A phenylalanine on one strand of the target, a DUF3168 domain-containing protein from Aeromonas, is the landmark of this site. A 65-residue minibinder lays two helices across the target's strands and neighboring loops, with side chains of the first helix gathered around that ring.

Target sequence: MDVLTALAGYLESRGVGKVGKSIFVSEMPNETEGILLFITGEGLQRHTDVSRYFRGTVFVATRARGYQRSGDIAKAVFDVMDFEGLAANGMRILICQPEALPSPFGRDESGFTEWLSSYELALTIE

Starting binder: MSEQIIRIAIRLARYIKDHPMTDLDQKERLLKQLRQLAKMIRAAGENSDDYREFERLAEEVLESQ

Predicted starting complex, target first:
Amino acid sequence: MDVLTALAGYLESRGVGKVGKSIFVSEMPNETEGILLFITGEGLQRHTDVSRYFRGTVFVATRARGYQRSGDIAKAVFDVMDFEGLAANGMRILICQPEALPSPFGRDESGFTEWLSSYELALTIE
Amino acid sequence: MSEQIIRIAIRLARYIKDHPMTDLDQKERLLKQLRQLAKMIRAAGENSDDYREFERLAEEVLESQ
């Protein structure tokens, strides 16, 4: 079980998209609009004070044709990635909070406008 | 590490290099994200053409700040 799958399901449950069609974990198809969730190469790190307690950062890249449309998708993710208490996949996500507003950063090879945002997570494994 | 994530990081670095920003808050957000991505990519220990391109570009961008 991993945290990215839990977050993808959460986004779907909040009406942001569909897992496997517009919400993807770690890799997404070429020339596809949508939302890509990925985590730092260090992964979740154990907090020294509490056993089974982990913290980390999740990145969300969104892309679509058109600045307005891609920004609307990025905002939809941002609007729901601020929460406390989510139980999923043998984990309890204690807090998820944005580190900053989503930012546009250009276009990919397919001409999609891209936005990047990042979210601080704290969780326990049950 | 997915090559897709490294290519996202390359595009971010290139964007910061090629687009002067007067919004200092936006610039700092992008630079913070670039630093986080660089740390992630370096920790992955990759040795690909995209990895080397990213490292060169990120060093150029971050040292100019």
């Amino acid at each position: 079980m991993d945290v990215l799958t839990a977050l993808a399901g959460y986004l779907e449950s909040r009406g942001v998209g569909k897992v496997g069609k517009s919400i993807f974990v770690s890799e997404m198809p070429n020339e596809t609009e949508g939302i890509l969730l990925f985590i730092t190469g260090e992964g979740l790190q154990r907090h020294t004070d509490v056993s089974r307690y982990f913290r980390g950062t999740v990145f969300v890249a969104t892309r679509a044709r058109g600045y307005q449309r891609s920004g609307d998708i990025a905002k939809a993710v941002f609007d729901v990635m601020d929460f406390e208490g989510l139980a999923a996949n043998g984990m309890r996500i204690l807090i998820c909070q944005p580190e900053a507003l989503p930012s546009p950063f250009g276009r990919d090879e397919s001409g999609f406008t891209e936005w990047l945002s990042s979210y601080e997570l704290a969780l326990t494994i049950e | 590490m997915s090559e897709q994530i490294i290519r996202i990081a390359i595009r971010l670095a290139r964007y910061i290099k090629d687009h002067p920003m007067t919004d200092l808050d936006q610039k700092e957000r992008l630079l913070k994200q670039l630093r986080q991505l660089a740390k992630m990519i370096r920790a992955a220990g990759e040795n690909s053409d995209d990895y080397r391109e990213f490292e060169r570009l990120a060093e150029e961008v971050l040292e100019s700040q």

Every structure and effect described here is computed, and none has been confirmed by experiment. Each round makes one substitution in the reference, the best binder so far.

## Round 1: Q33M

Binder Q33, on helix 2, rests against target L116. Does predicted binding survive Q33M intact?

Yes, and it improves, so Q33M enters the reference. Methionine keeps the old contact and also reaches target F59, A100 and S117. This largely nonpolar patch probably suits a flexible hydrophobic chain better than an amide.

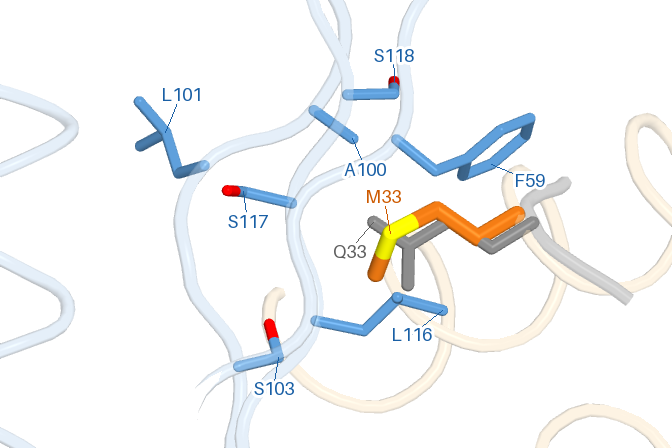
Q33M, with the old side chain gray, the new one orange and target residues, including F59, A100 and L116, blue. Here and below, any dashes link polar atoms that lie close in one sampled model; the description keeps to bonds found in a majority of the models.

## Round 2: R29N

On helix 2, binder R29 touches target L101 and hydrogen-bonds to S103. Should R29N be considered a downgrade from the reference?

No, it is a predicted upgrade and is carried forward. Asparagine stays against target L101 and trades the S103 bond for one to the L101 backbone. A short side chain may hold such a bond with less loss of freedom. Elsewhere, binder R11, Q26 and K32 gain contacts with target D108, P104 and E99, respectively.

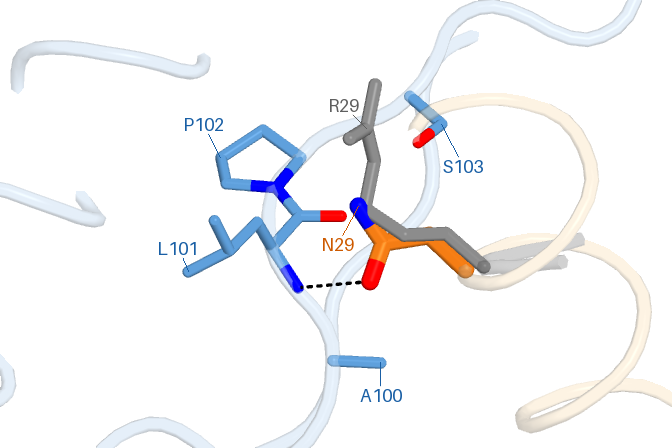
R29N beside target A100, L101, P102 and S103.

## Round 3: I8F

Binder I8, on helix 1, leans on the landmark ring, target F105. What is the binding outcome of I8F?

A large predicted reduction. The new ring touches target F38, A61, E114 and L116 as well as F105, but binder R11, N29 and K32 each lose an interaction. Its rigid bulk may disturb how both helices sit.

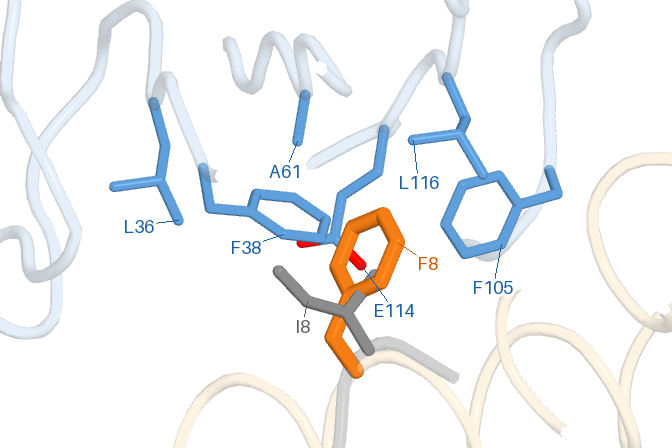
I8F among target F38, A61, F105, E114 and L116.

## Round 4: I5R

Binder I5, on helix 1, lies against target F38. Does binding survive I5R intact?

No, it is predicted to weaken. Arginine still meets target F38 and adds a hydrogen bond to the I39 backbone, while helix 2 loses contacts. The bond probably fails to repay the cost of putting a charge where a nonpolar group covered the ring.

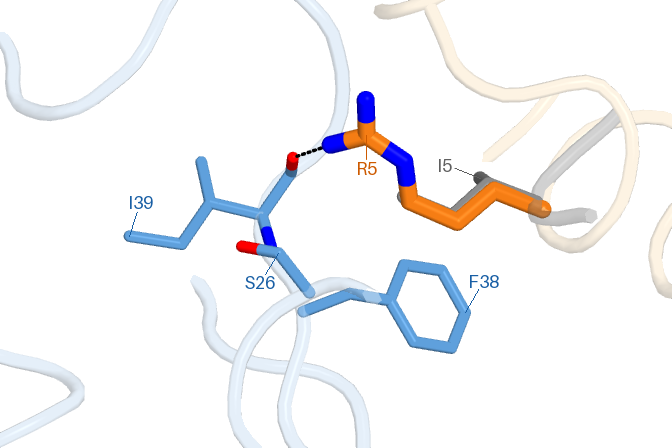
I5R near target S26, F38 and I39.

## Round 5: Q4G

Binder Q4, early in helix 1, hydrogen-bonds to the backbone of target M28. Is Q4G a downgrade from the reference?

Yes, a computed downgrade. Glycine makes no lasting contact with the target, and contacts shift on both helices. The lost bond and glycine's poor helix-forming tendency are both plausible causes.

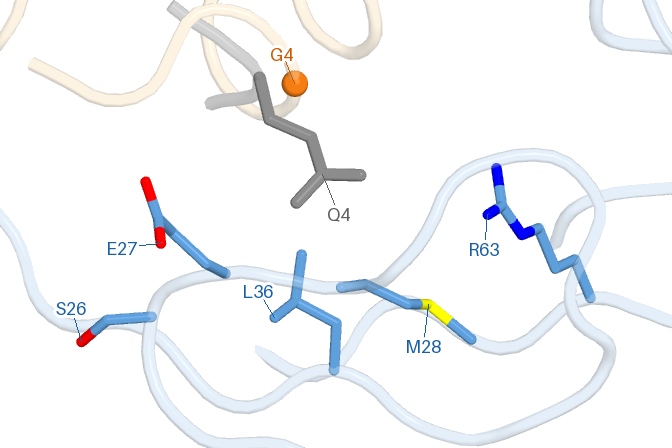
Q4G near target S26, E27 and M28.

## Round 6: I8W

Binder I8 still sits on helix 1 against target F105. What does I8W do to binding?

Predicted binding falls sharply. Tryptophan keeps target F105, reaches M28, L36, A61 and R63, and hydrogen-bonds to E114. As with phenylalanine, binder N29 and K32 lose interactions, suggesting again that a large ring here gains contacts at the expense of the overall fit.

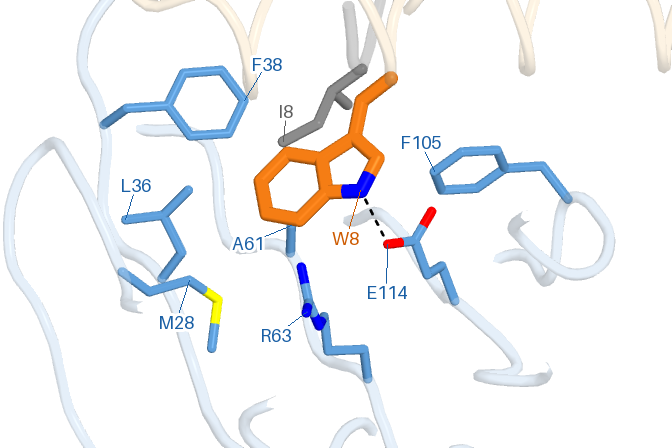
I8W among target M28, L36, A61, R63, F105 and E114.

## Round 7: I8R

The same binder isoleucine, next to target F105, now gives way to a charged residue. Does binding survive I8R intact?

Yes, it is predicted to stay about the same, and the reference keeps I8. Arginine touches target L36 and F105 and forms a salt bridge with E114, but it also nears the positive R63. Attraction and repulsion may cancel, and a flexible chain seems easier to accommodate than a ring.

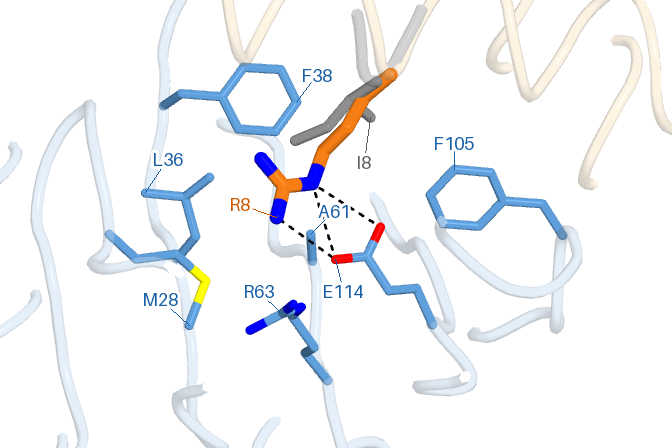
I8R among target L36, R63, F105 and E114.

## Round 8: S2K

Binder S2, in the loop before helix 1, only grazes target S26. Should S2K count as a downgrade?

No, it is essentially a lateral move in the prediction and is not kept. Lysine lies against target E27 without forming a salt bridge. A contact so near the chain's end may be too mobile to matter.

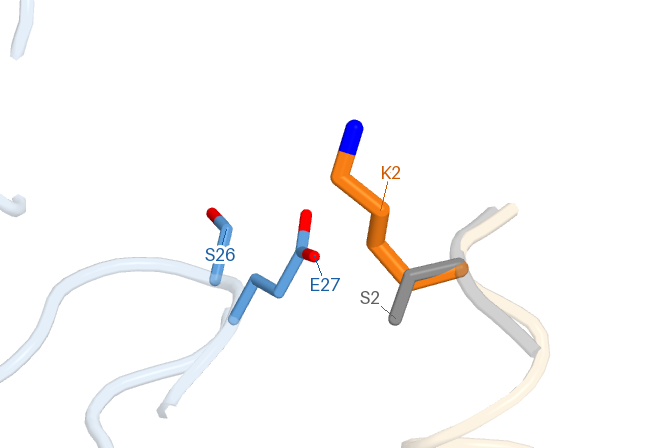
S2K beside target S26 and E27.

## Round 9: A43K

Binder A43, on helix 2, touches E42 in a target loop. What is the binding outcome of A43K?

No meaningful shift is predicted, so A43 stays. Lysine forms a salt bridge with target E42, but at the edge of the interface, water probably competes well for both charges.

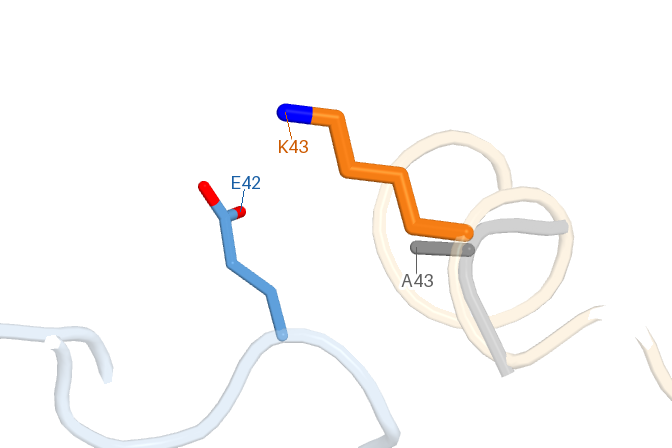
A43K beside target E42.

## Round 10: K32N

Binder K32, on helix 2, lies along target E99 and A100 and hydrogen-bonds to the E99 backbone. Does binding come through K32N intact?

Yes, modelled binding is essentially unchanged, and the reference stands. Asparagine has no persistent target contact, and binder Q26, N29 and M33 lose some packing. The lysine's interactions apparently bring little net benefit.

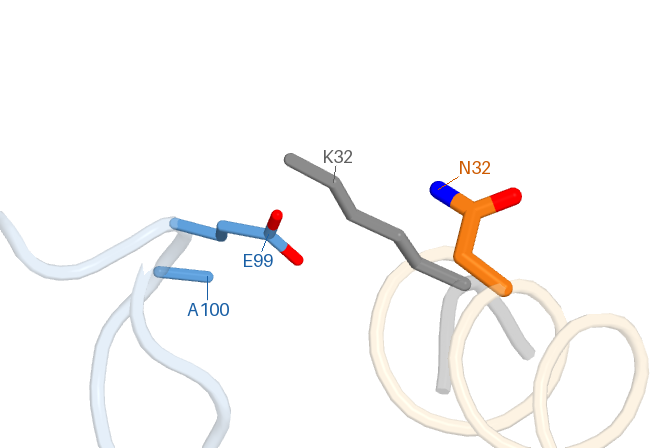
K32N beside target E99 and A100.

## Round 11: K32I

Binder K32 therefore still meets target E99 and A100 from helix 2. Is K32I a step down from the reference?

No, it is a predicted step up, and K32I joins Q33M and R29N. Isoleucine rests on target A100, which binder N29 now touches too. Since asparagine brings no gain here, the benefit likely comes from nonpolar packing more than from removing the charge.

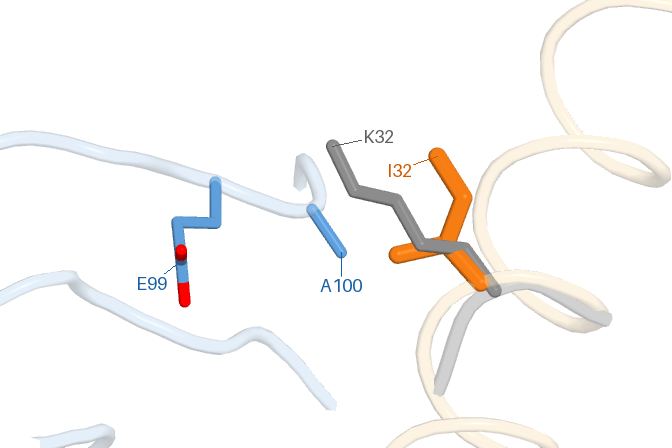
K32I beside target E99 and A100.

## Round 12: I10V

Binder I10, on helix 1, has no consistent contact with the target. How does binding fare with I10V?

There is no meaningful computed shift, and I10 remains. Valine does not engage the target either, and this small trim presumably leaves the binder's shape alone.

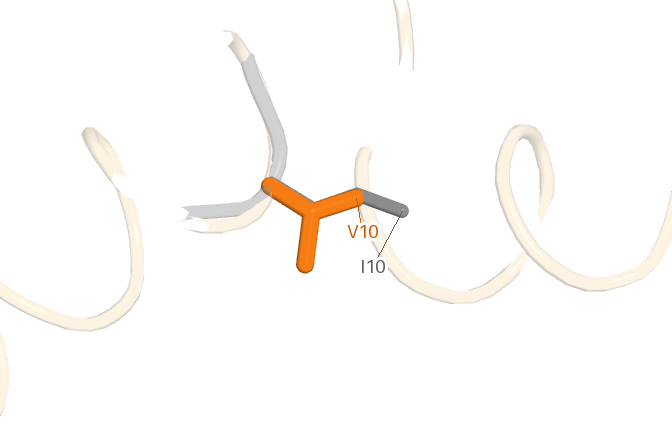
I10V, with no target residue near enough to draw.

## Round 13: L30Q

Binder L30, on helix 2, sits against target S103. Does binding survive L30Q intact?

No, it is expected to weaken. Glutamine keeps the contact and adds a hydrogen bond to the backbone of target P104, so contacts alone do not explain the loss. Taking the amide out of water may cost more than the bond returns.

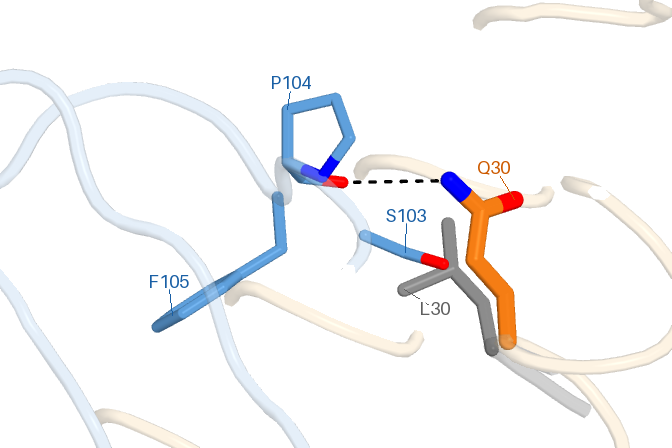
L30Q near target S103, P104 and F105.

## Round 14: L12Q

Binder L12, on helix 1, presses against target F105. Should L12Q be considered a downgrade?

Yes, a large predicted one. Glutamine touches the same ring, so the difference probably lies in chemistry. A polar amide is a poor replacement for leucine against an aromatic surface, and it might also unsettle the binder's own packing.

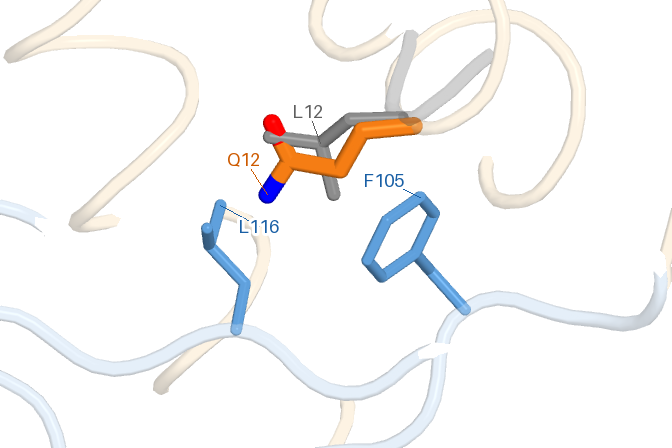
L12Q near target F105 and L116.

## Round 15: Y15W

Binder Y15, on helix 1, covers target F105 and G106. What is the binding outcome of Y15W?

A predicted reduction. Tryptophan meets the same residues, leaving no clear cause in the contacts. Tyrosine's smaller ring may simply match this surface better.

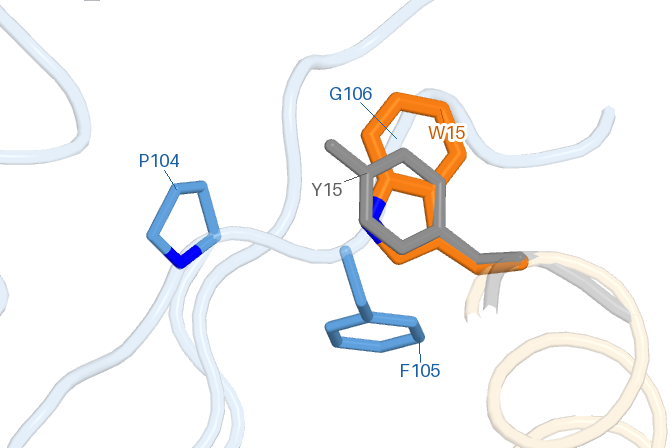
Y15W beside target P104, F105 and G106.

## Round 16: M33K

Binder M33, on helix 2, now nestles among target F59, A100, L116, S117 and S118. Does binding survive M33K intact?

No, it weakens greatly in the prediction. Lysine retains target F59, L116 and S117 but loses A100 and S118, and binder Q26, N29 and I32 also lose contacts. Methionine outperforms both glutamine and lysine, which suggests that this patch favors nonpolar groups and penalizes a buried charge.

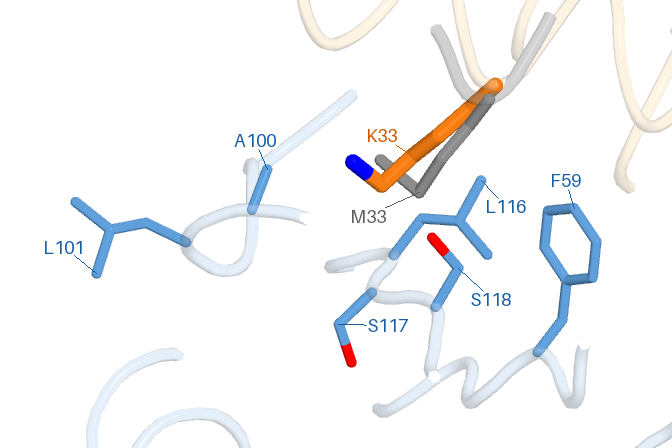
M33K among target F59, A100, L116, S117 and S118.

## Round 17: L37R

Binder L37, on helix 2, contacts the rings of target F38 and F59. Is L37R a downgrade from the reference?

Yes, a severe predicted downgrade. The variant cannot be placed reliably on the target, so its contacts are unknown. A long, charged side chain probably fits poorly against these two nonpolar rings.

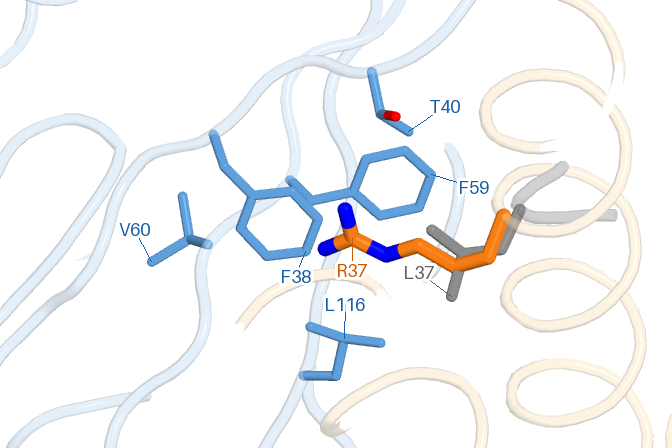
L37R laid onto the reference's pose, near target F38, T40, F59 and L116.

## What the target favors

The best design overall is R29N/K32I/Q33M, reached in round 11, and it is predicted to bind far better than the starting binder. Its interface is modelled with confidence.

Final binder: MSEQIIRIAIRLARYIKDHPMTDLDQKENLLIMLRQLAKMIRAAGENSDDYREFERLAEEVLESQ

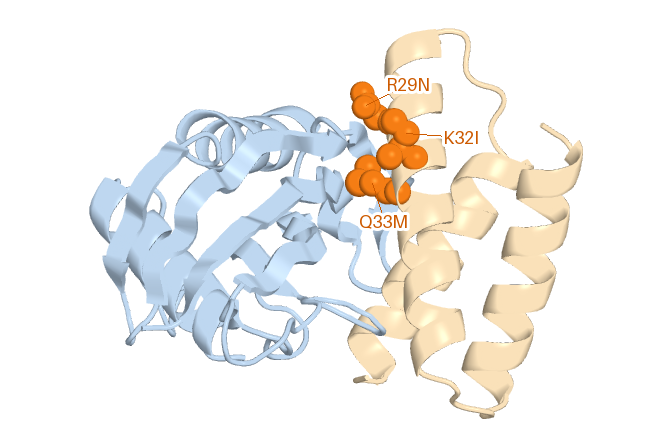
The final complex, with the target pale blue, the binder pale orange and the side chains that differ from the start as orange spheres.

The predictions favor a binder that covers the target's strands with well-fitted nonpolar side chains. On helix 2, that means methionine at 33 against target F59, A100 and L116, leucine at 37 against F38 and F59, isoleucine at 32 over A100, and leucine at 30 beside S103. On helix 1, binder I5 covers target F38, while binder I8, L12 and Y15 surround target F105. The favored polar residues, binder Q4 and N29, hydrogen-bond to the target backbone at M28 and L101.

The predictions disfavor positive charge at binder positions 5, 33 and 37, glutamine at 12 and 30, aromatic rings at 8, tryptophan at 15 and glycine at 4. Arginine at 8 and lysine at 2 or 43 are tolerated but bring no clear predicted gain. Extra contacts, salt bridges and hydrogen bonds are not enough in themselves, because the side chain's size and polarity must also suit the surface beneath it.